# Mutating a minibinder against a Ferrimicrobium oxidase family protein

The target was a pyridoxamine 5'-phosphate oxidase family protein from Ferrimicrobium sp.

Target sequence: MDDSTSHWTKLAVELDEHRNFWLATVNLDNTPHVAPIWGVVLEDRFLFYTSRVSRKARNIIRQPHVGLHLESAENVLIVYGNATDEGLPQHHPDVLTALEQKYDQPGDHDYLPSSDTSYDVLFSLNPTSALGWRLDDFEGSQIRWARKGNR

Starting minibinder: DDDFSSIDKEFLGANPKALKEILAKMSPEQREKVVEYLEKIRPLYKEFKEGLINGTMSSEELEELWEKIDEDLDILEELLGPEDFDMIFYKR

The predicted pose of the binder on its target:
């Protein structure tokens, strides 16, 4: 169990090194929905935000299973888990600060909840498993992680 | 159309360019129905957000209100089509 938690910490660090993510959610008719998101890691938790009326948010509220992955098909990290509704991003000043620090390029702040209150839901990712690899060293770079004891 | 000239971006988060383009393709009758549901949702969503902001509603009350909002959003999505709905209400 401690070993599994330690591995997640390393994966969380890797997530935070990337700006953009793809989020997969499940529509009511069980078809896939995929959309890009921004997110930040705080205390080994991946947190992301969007508008509560968006398809991805409505999907999570109805059924919380998600997939999250990096942009690249050559440097792959895929995380499966459940998203939890943490309420308004504006009620989480530590998250707002972390987002401002991460997304600090010109024009970025227009797309943050500190600037636009239509970004009105914060989710935290509760990971259950992850896998990854680099295409140029597939055998040597493989990552597999799963939460133990809570299947 | 005129009902949307003052869309509160903070309230609904709709993409105004996408909404304008999509509404322009609709018949006046279809457009009027879309506006009707947006105006129906607006006060419910305002109440929901105020309940979240102020902490004045229980989890059960928020869930019940959200379910009403979600039902109306489903109807709005049927009127627009799922792809157009996604384009209008897409946020990062």
């Amino acid at each position: 169990m401690d070993d599994s938690t330690s591995h997640w910490t390393k994966l969380a660090v890797e997530l935070d090194e990337h700006r953009n993510f793809w989020l997969a959610t499940v529509n009511l008719d069980n078809t896939p929905h995929v959309a890009p998101i921004w997110g930040v890691v705080l205390e080994d938790r991946f947190l992301f935000y969007t508008s509560r009326v968006s398809r991805k948010a409505r999907n999570i509220i109805r059924q919380p299973h998600v997939g999250l992955h990096l942009e690249s098909a050559e440097n792959v990290l895929i995380v499966y888990g459940n998203a939890t509704d943490e309420g308004l991003p504006q009620h989480h000043p530590d998250v707002l600060t972390a987002l401002e620090q991460k997304y600090d390029q010109p024009g970025d702040h227009d797309y943050l909840p500190s600037s636009d209150t239509s970004y009105d839901v914060l989710f935290s990712l509760n990971p259950t498993s992850a896998l990854g690899w680099r295409l140029d060293d597939f055998e040597g770079s493989q990552i597999r992680w799963a939460r133990k004891g809570n299947r | 159309d005129d009902d949307f000239s003052s869309i509160d971006k903070e309230f609904l988060g709709a993409n105004p360019k996408a909404l304008k383009e999509i509404l322009a393709k609709m018949s006046p009758e279809q457009r009027e129905k879309v506006v009707e549901y947006l105006e129906k949702i607006r006060p419910l969503y305002k109440e929901f957000k105020e309940g979240l902001i102020n902490g004045t509603m229980s989890s059960e009350e928020l869930e019940e209100l959200w379910e009403k909002i979600d039902e109306d959003l489903d109807i709005l999505e049927e009127l627009l089509g799922p792809e157009d709905f996604d384009m209008i209400f897409y946020k990062r």

All structures and binding effects here were predicted rather than measured, so experiments could disagree.

Step 1. The starting design received I53Q and R92F. Ile53, in helix 3, had packed against target Leu88 and made a backbone hydrogen bond to target His91, while the terminal Arg92 lay against target Trp38. Predicted binding was essentially unchanged, and the starting design remained the running best. Gln53 preserved the old contacts, and Phe92 added target Pro36 without evident benefit.

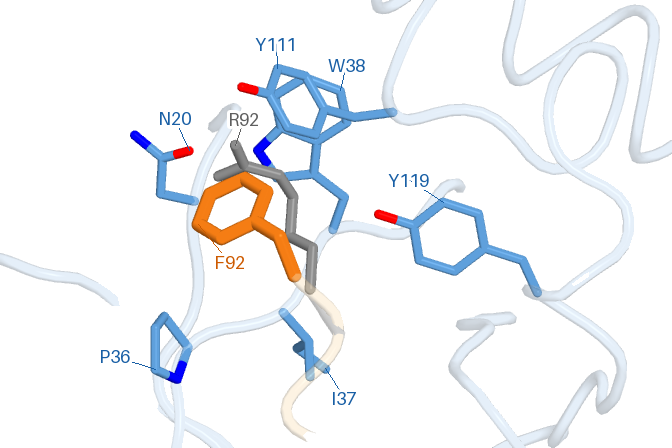
R92F near target Pro36 and Trp38, with the old side chain in gray, the new one in orange and target residues in blue. Throughout, dashed lines are the polar contacts of just the one model drawn; the text goes by what most predictions agree on, which may be fewer bonds.

Step 2. K49R and K91W replaced two lysines. Lys49, in helix 3, had formed a salt bridge with target Asp120 and a hydrogen bond to the Thr117 backbone. Lys91, in the tail, had contacted target Ser51, Lys56, Asp116, Ser118 and Tyr119. The pair was expected to reduce affinity and was dropped. Arg49 kept the lysine's contacts, but Trp91 only grazed the target, suggesting that its bulky ring fitted poorly.

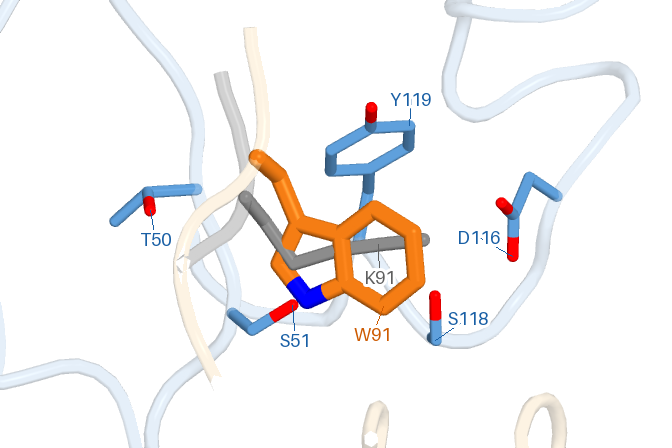
K91W beside target Ser51, Asp116, Ser118 and Tyr119.

Step 3. M87L changed a helix 5 residue with no lasting target contact, and Y90E changed a tail residue that had rested on target Pro36. This design was predicted to bind more tightly and became the running best. Leu87 still made no steady contact. Glu90 formed a salt bridge with target Lys56 and hydrogen bonds to the backbone of Arg55 and Lys56, while binder Asp86 paired with Arg55. An acid probably suited this positively charged patch.

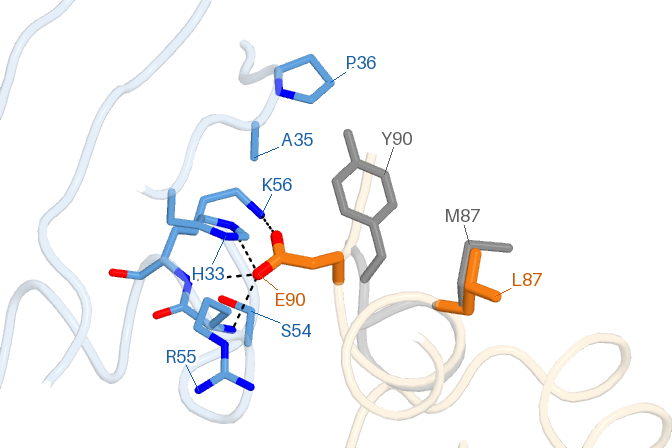
Y90E and M87L, with target Pro36, Arg55 and Lys56.

Step 4. Next came E10R and L52N. Glu10, in helix 1, had brushed target Thr117 and Ser118, and Leu52, in helix 3, had packed against target Leu88. Predicted binding was greatly reduced, and neither mutation was kept. Arg10 had no steady partner, Asn52 left Leu88, and binder Ile53 lost its bond to target His91. A short polar amide was plausibly a poor neighbor for a leucine.

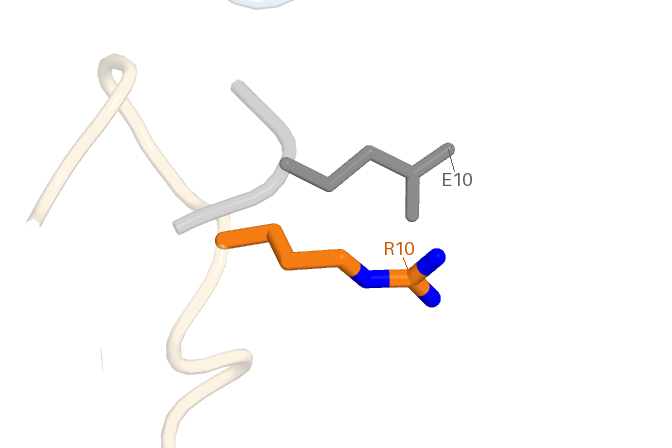
E10R, with no target residue close enough to be drawn.

Step 5. L52N was paired with F89T, changing the residues that had packed against target Leu88 and Val53, respectively. The result was predicted to bind far more weakly and was discarded. Both new side chains reached the old partners, but binder Lys49 lost target Thr117 and Asp120. Smaller, more polar residues may have supported this region less well. Asn52 was common to steps 4 and 5, making it a suspect, though it was never tested alone.

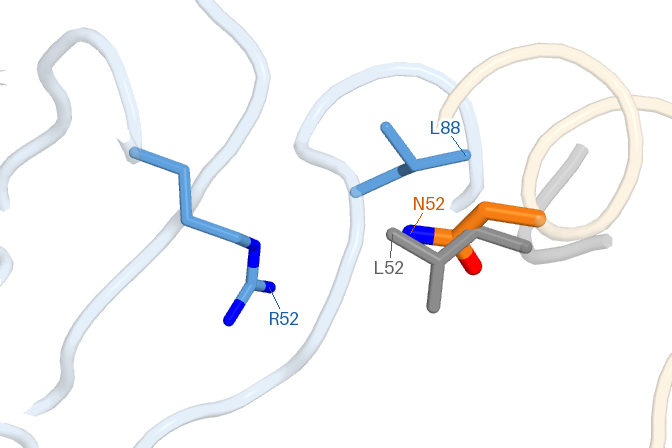
L52N near target Arg52 and Leu88.

Step 6. L52M again changed the partner of target Leu88, while E77D shortened a helix 4 acid that had formed salt bridges with target Arg55 and Arg58. Together they were expected to enhance affinity, and both entered the running best. Met52 packed against target Arg52 as well as Leu88, Asp77 kept the salt bridges, and the backbone of binder Arg92 bonded to target Tyr119. Methionine probably offered reach while staying hydrophobic, although either mutation could have supplied the gain.

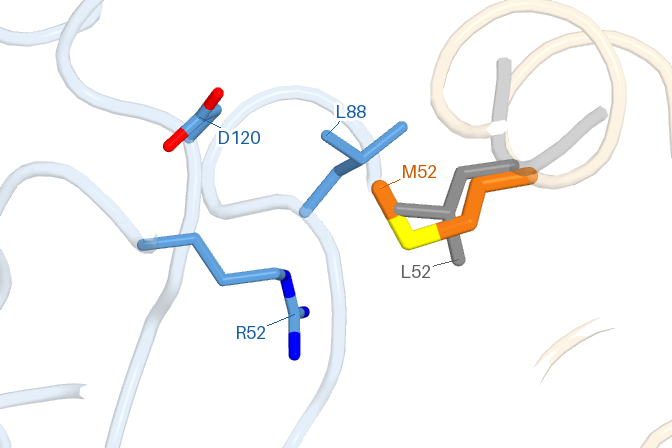
L52M among target Arg52, Leu88 and Asp120.

Step 7. E90K and R92K altered the tail, where Glu90 had engaged target Arg55 and Lys56, and Arg92 had bonded to target Tyr119. Predicted binding fell sharply, so the running best stood. Lys90 hardly touched Lys56, and Lys92 shifted to target Tyr111. Reversing the charge beside a basic patch was the likelier cause.

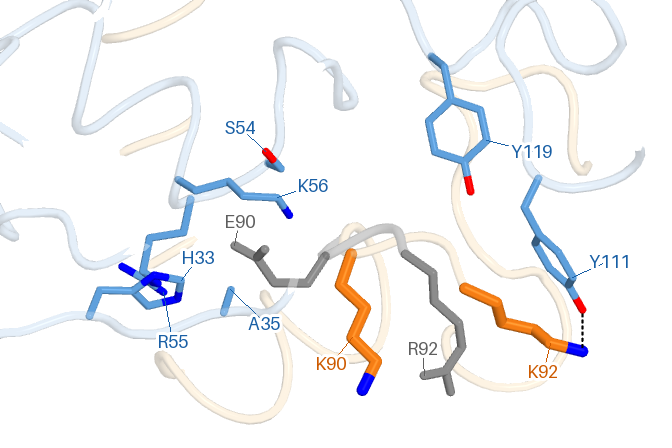
R92K and E90K, with target Arg55, Lys56, Tyr111 and Tyr119.

Step 8. L12W enlarged a helix 1 residue that had skimmed target Ser51 and Val53. K91M removed the charge that had paired with target Asp116. Predicted binding stayed about level, and neither was adopted. Trp12 remained peripheral. Met91 gave up Asp116 and Ser118 but still packed against target Tyr119. Compared with step 2, this suggested that a slender, flexible chain mattered more here than charge.

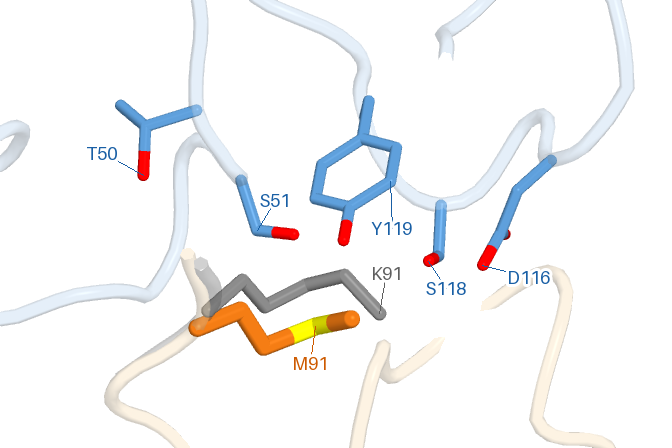
K91M beside target Asp116, Ser118 and Tyr119.

Step 9. G13E changed a loop glycine in faint contact with target Ser118, and D77A removed the acid facing target Arg55 and Arg58. The variant was predicted to bind more weakly and was set aside. Glu13 sat close to the like-charged target Asp116, while Ala77 had no steady contact. Repulsion, lost salt bridges or both could have been responsible.

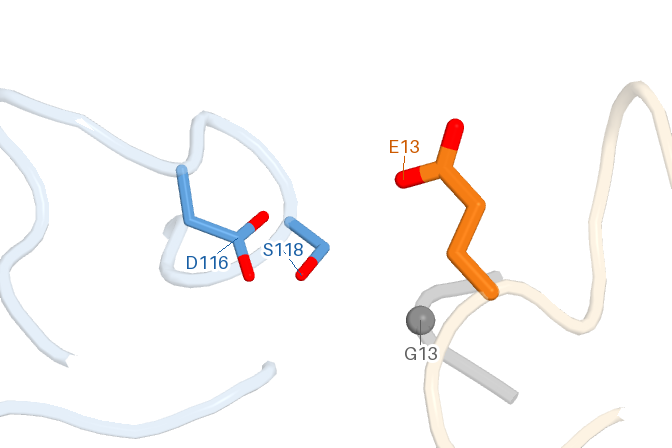
G13E near target Asp116 and Ser118.

Step 10. I53L changed a residue packed against target Leu88, and E90P replaced the partner of target Arg55 and Lys56. Predicted binding was reduced, and the mutations were not carried forward. Leu53 still reached Leu88, whereas Pro90 only brushed Lys56. The likely cost lay with proline, which had no carboxylate for the salt bridge or hydrogen bonds.

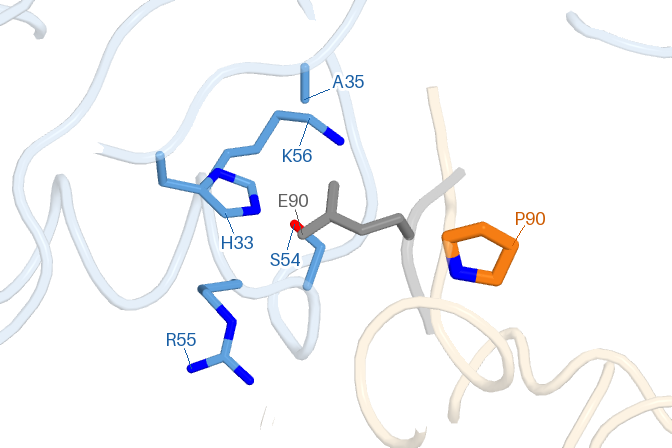
E90P beside target Arg55 and Lys56.

Step 11. Y45K replaced a helix 3 tyrosine that had packed against target Val53 and hydrogen-bonded to Asp120. E90Y restored the original residue opposite target Arg55 and Lys56. This combination was expected to reduce affinity greatly and was dropped. Tyr90 returned to target Pro36, abandoning the basic patch. Lys45 formed a salt bridge with Asp120, but binder Lys49 lost its own, so the new lysine seemed merely to displace the old one.

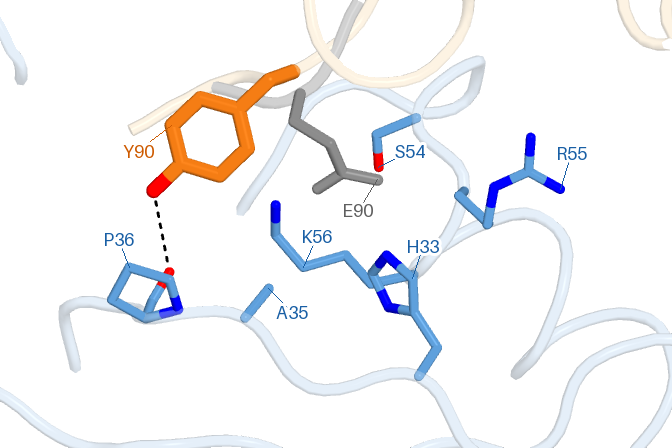
E90Y among target Pro36, Arg55 and Lys56.

Step 12. F48P and K49Y changed neighbors in helix 3. Phe48 had lain against target Arg52, and Lys49 had held target Thr117 and Asp120. Weaker binding was predicted, leaving the running best in place. Pro48 lost contact, Tyr49 packed against target Leu88 and Thr117 with no salt bridge, and binder Trp66 slipped off target Arg58 and Ile61. Proline may also have distorted the helix.

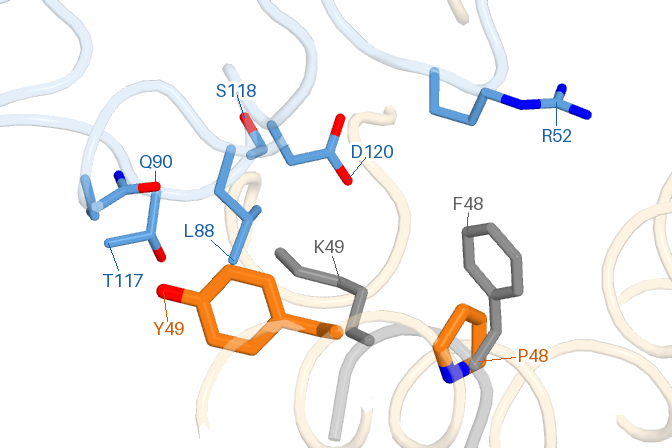
K49Y and F48P, with target Arg52, Leu88, Thr117 and Asp120.

Step 13. D70E lengthened a helix 4 acid paired with target Arg58 and Arg62, and E90R changed the residue facing target Arg55 and Lys56. The design was predicted to bind more weakly and was not kept. Glu70 retained its salt bridges, but Arg90 made only a backbone hydrogen bond to Lys56, and binder Asp86 lost Arg55. As in step 7, positive charge appeared unsuited to this patch.

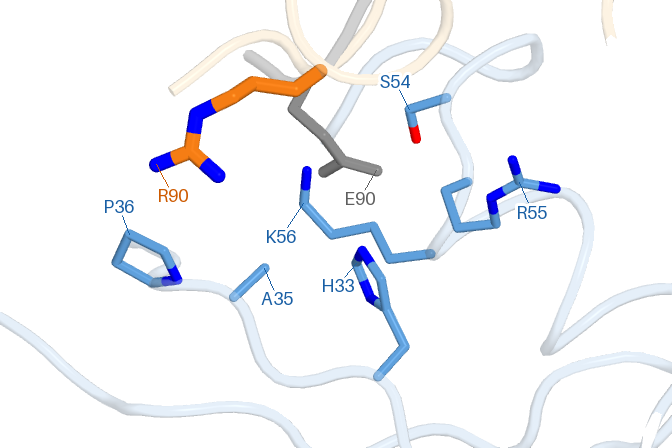
E90R near target Arg55 and Lys56.

Step 14. F85Y added a hydroxyl to a helix 5 ring that had loosely touched target Val53, Arg55 and Arg58. R92Q changed the terminal residue, whose backbone had bonded to target Tyr119. Predicted binding was improved, giving a new running best. Tyr85 hydrogen-bonded to Arg58 and the Val53 backbone. Gln92 kept the Tyr119 bond and packed against target Pro36 and Ile37. The hydroxyl probably turned a loose contact into a specific one, though the glutamine could also have contributed.

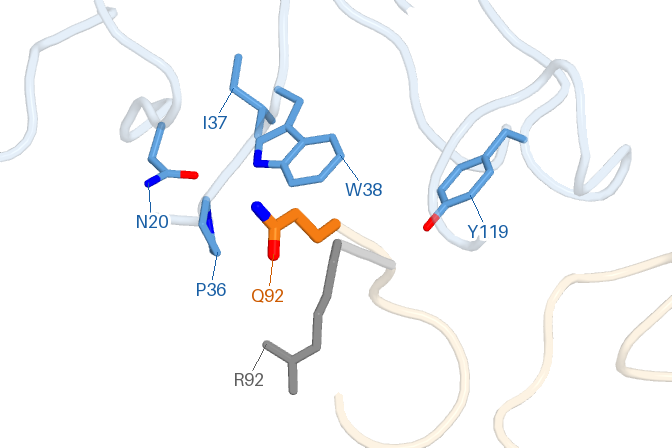
R92Q among target Pro36, Ile37 and Tyr119.

Step 15. S59K and D74S both lay in helix 4, where Ser59 had made no steady contact and Asp74 had formed a salt bridge with target Arg58. Predicted binding showed little change, and neither was retained. Lys59 stayed out of the interface, and Ser74 hydrogen-bonded to Arg58. Binder Asp70 and Asp77 may have already supplied enough negative charge there.

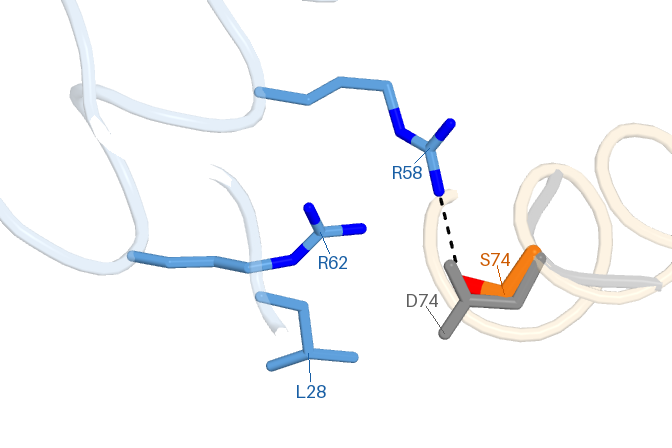
D74S near target Arg58 and Arg62.

The best design overall came from step 14 and carried L52M, E77D, F85Y, M87L, Y90E and R92Q. It was predicted to bind far more tightly than the starting design, with a confidently modelled interface.

Final minibinder: DDDFSSIDKEFLGANPKALKEILAKMSPEQREKVVEYLEKIRPLYKEFKEGMINGTMSSEELEELWEKIDEDLDILDELLGPEDYDLIFEKQ

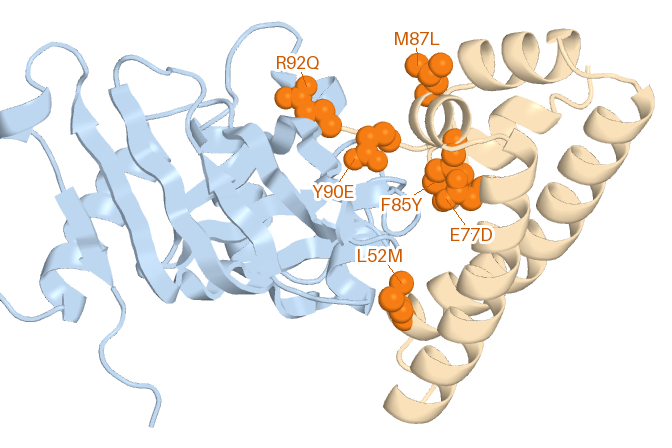
The final complex, with the target in pale blue, the binder in pale orange and side chains that differ from the start as orange spheres.

Although mutations were only tested in pairs, the predictions favored acids facing the target's Arg55, Lys56 and Arg58, at binder positions 70, 77, 86 and especially 90. Every design that replaced Glu90 had weaker predicted binding, whereas position 74 tolerated serine. Near the target's Asp120, they favored a basic side chain at binder position 49, with Tyr45 beside it.

The favored packing placed binder Met52 and Ile53 against target Leu88, and binder Phe48, Trp66, Leu73 and Phe89 against target Arg52, Val53, Arg58 and Ile61. Toward the binder's end, the predictions favored a hydrogen-bonding tyrosine at 85, a slender chain at 91 and glutamine at 92. They argued against positive charge at binder position 90, asparagine at 52, tryptophan at 91, proline within helix 3, and an added acid beside target Asp116.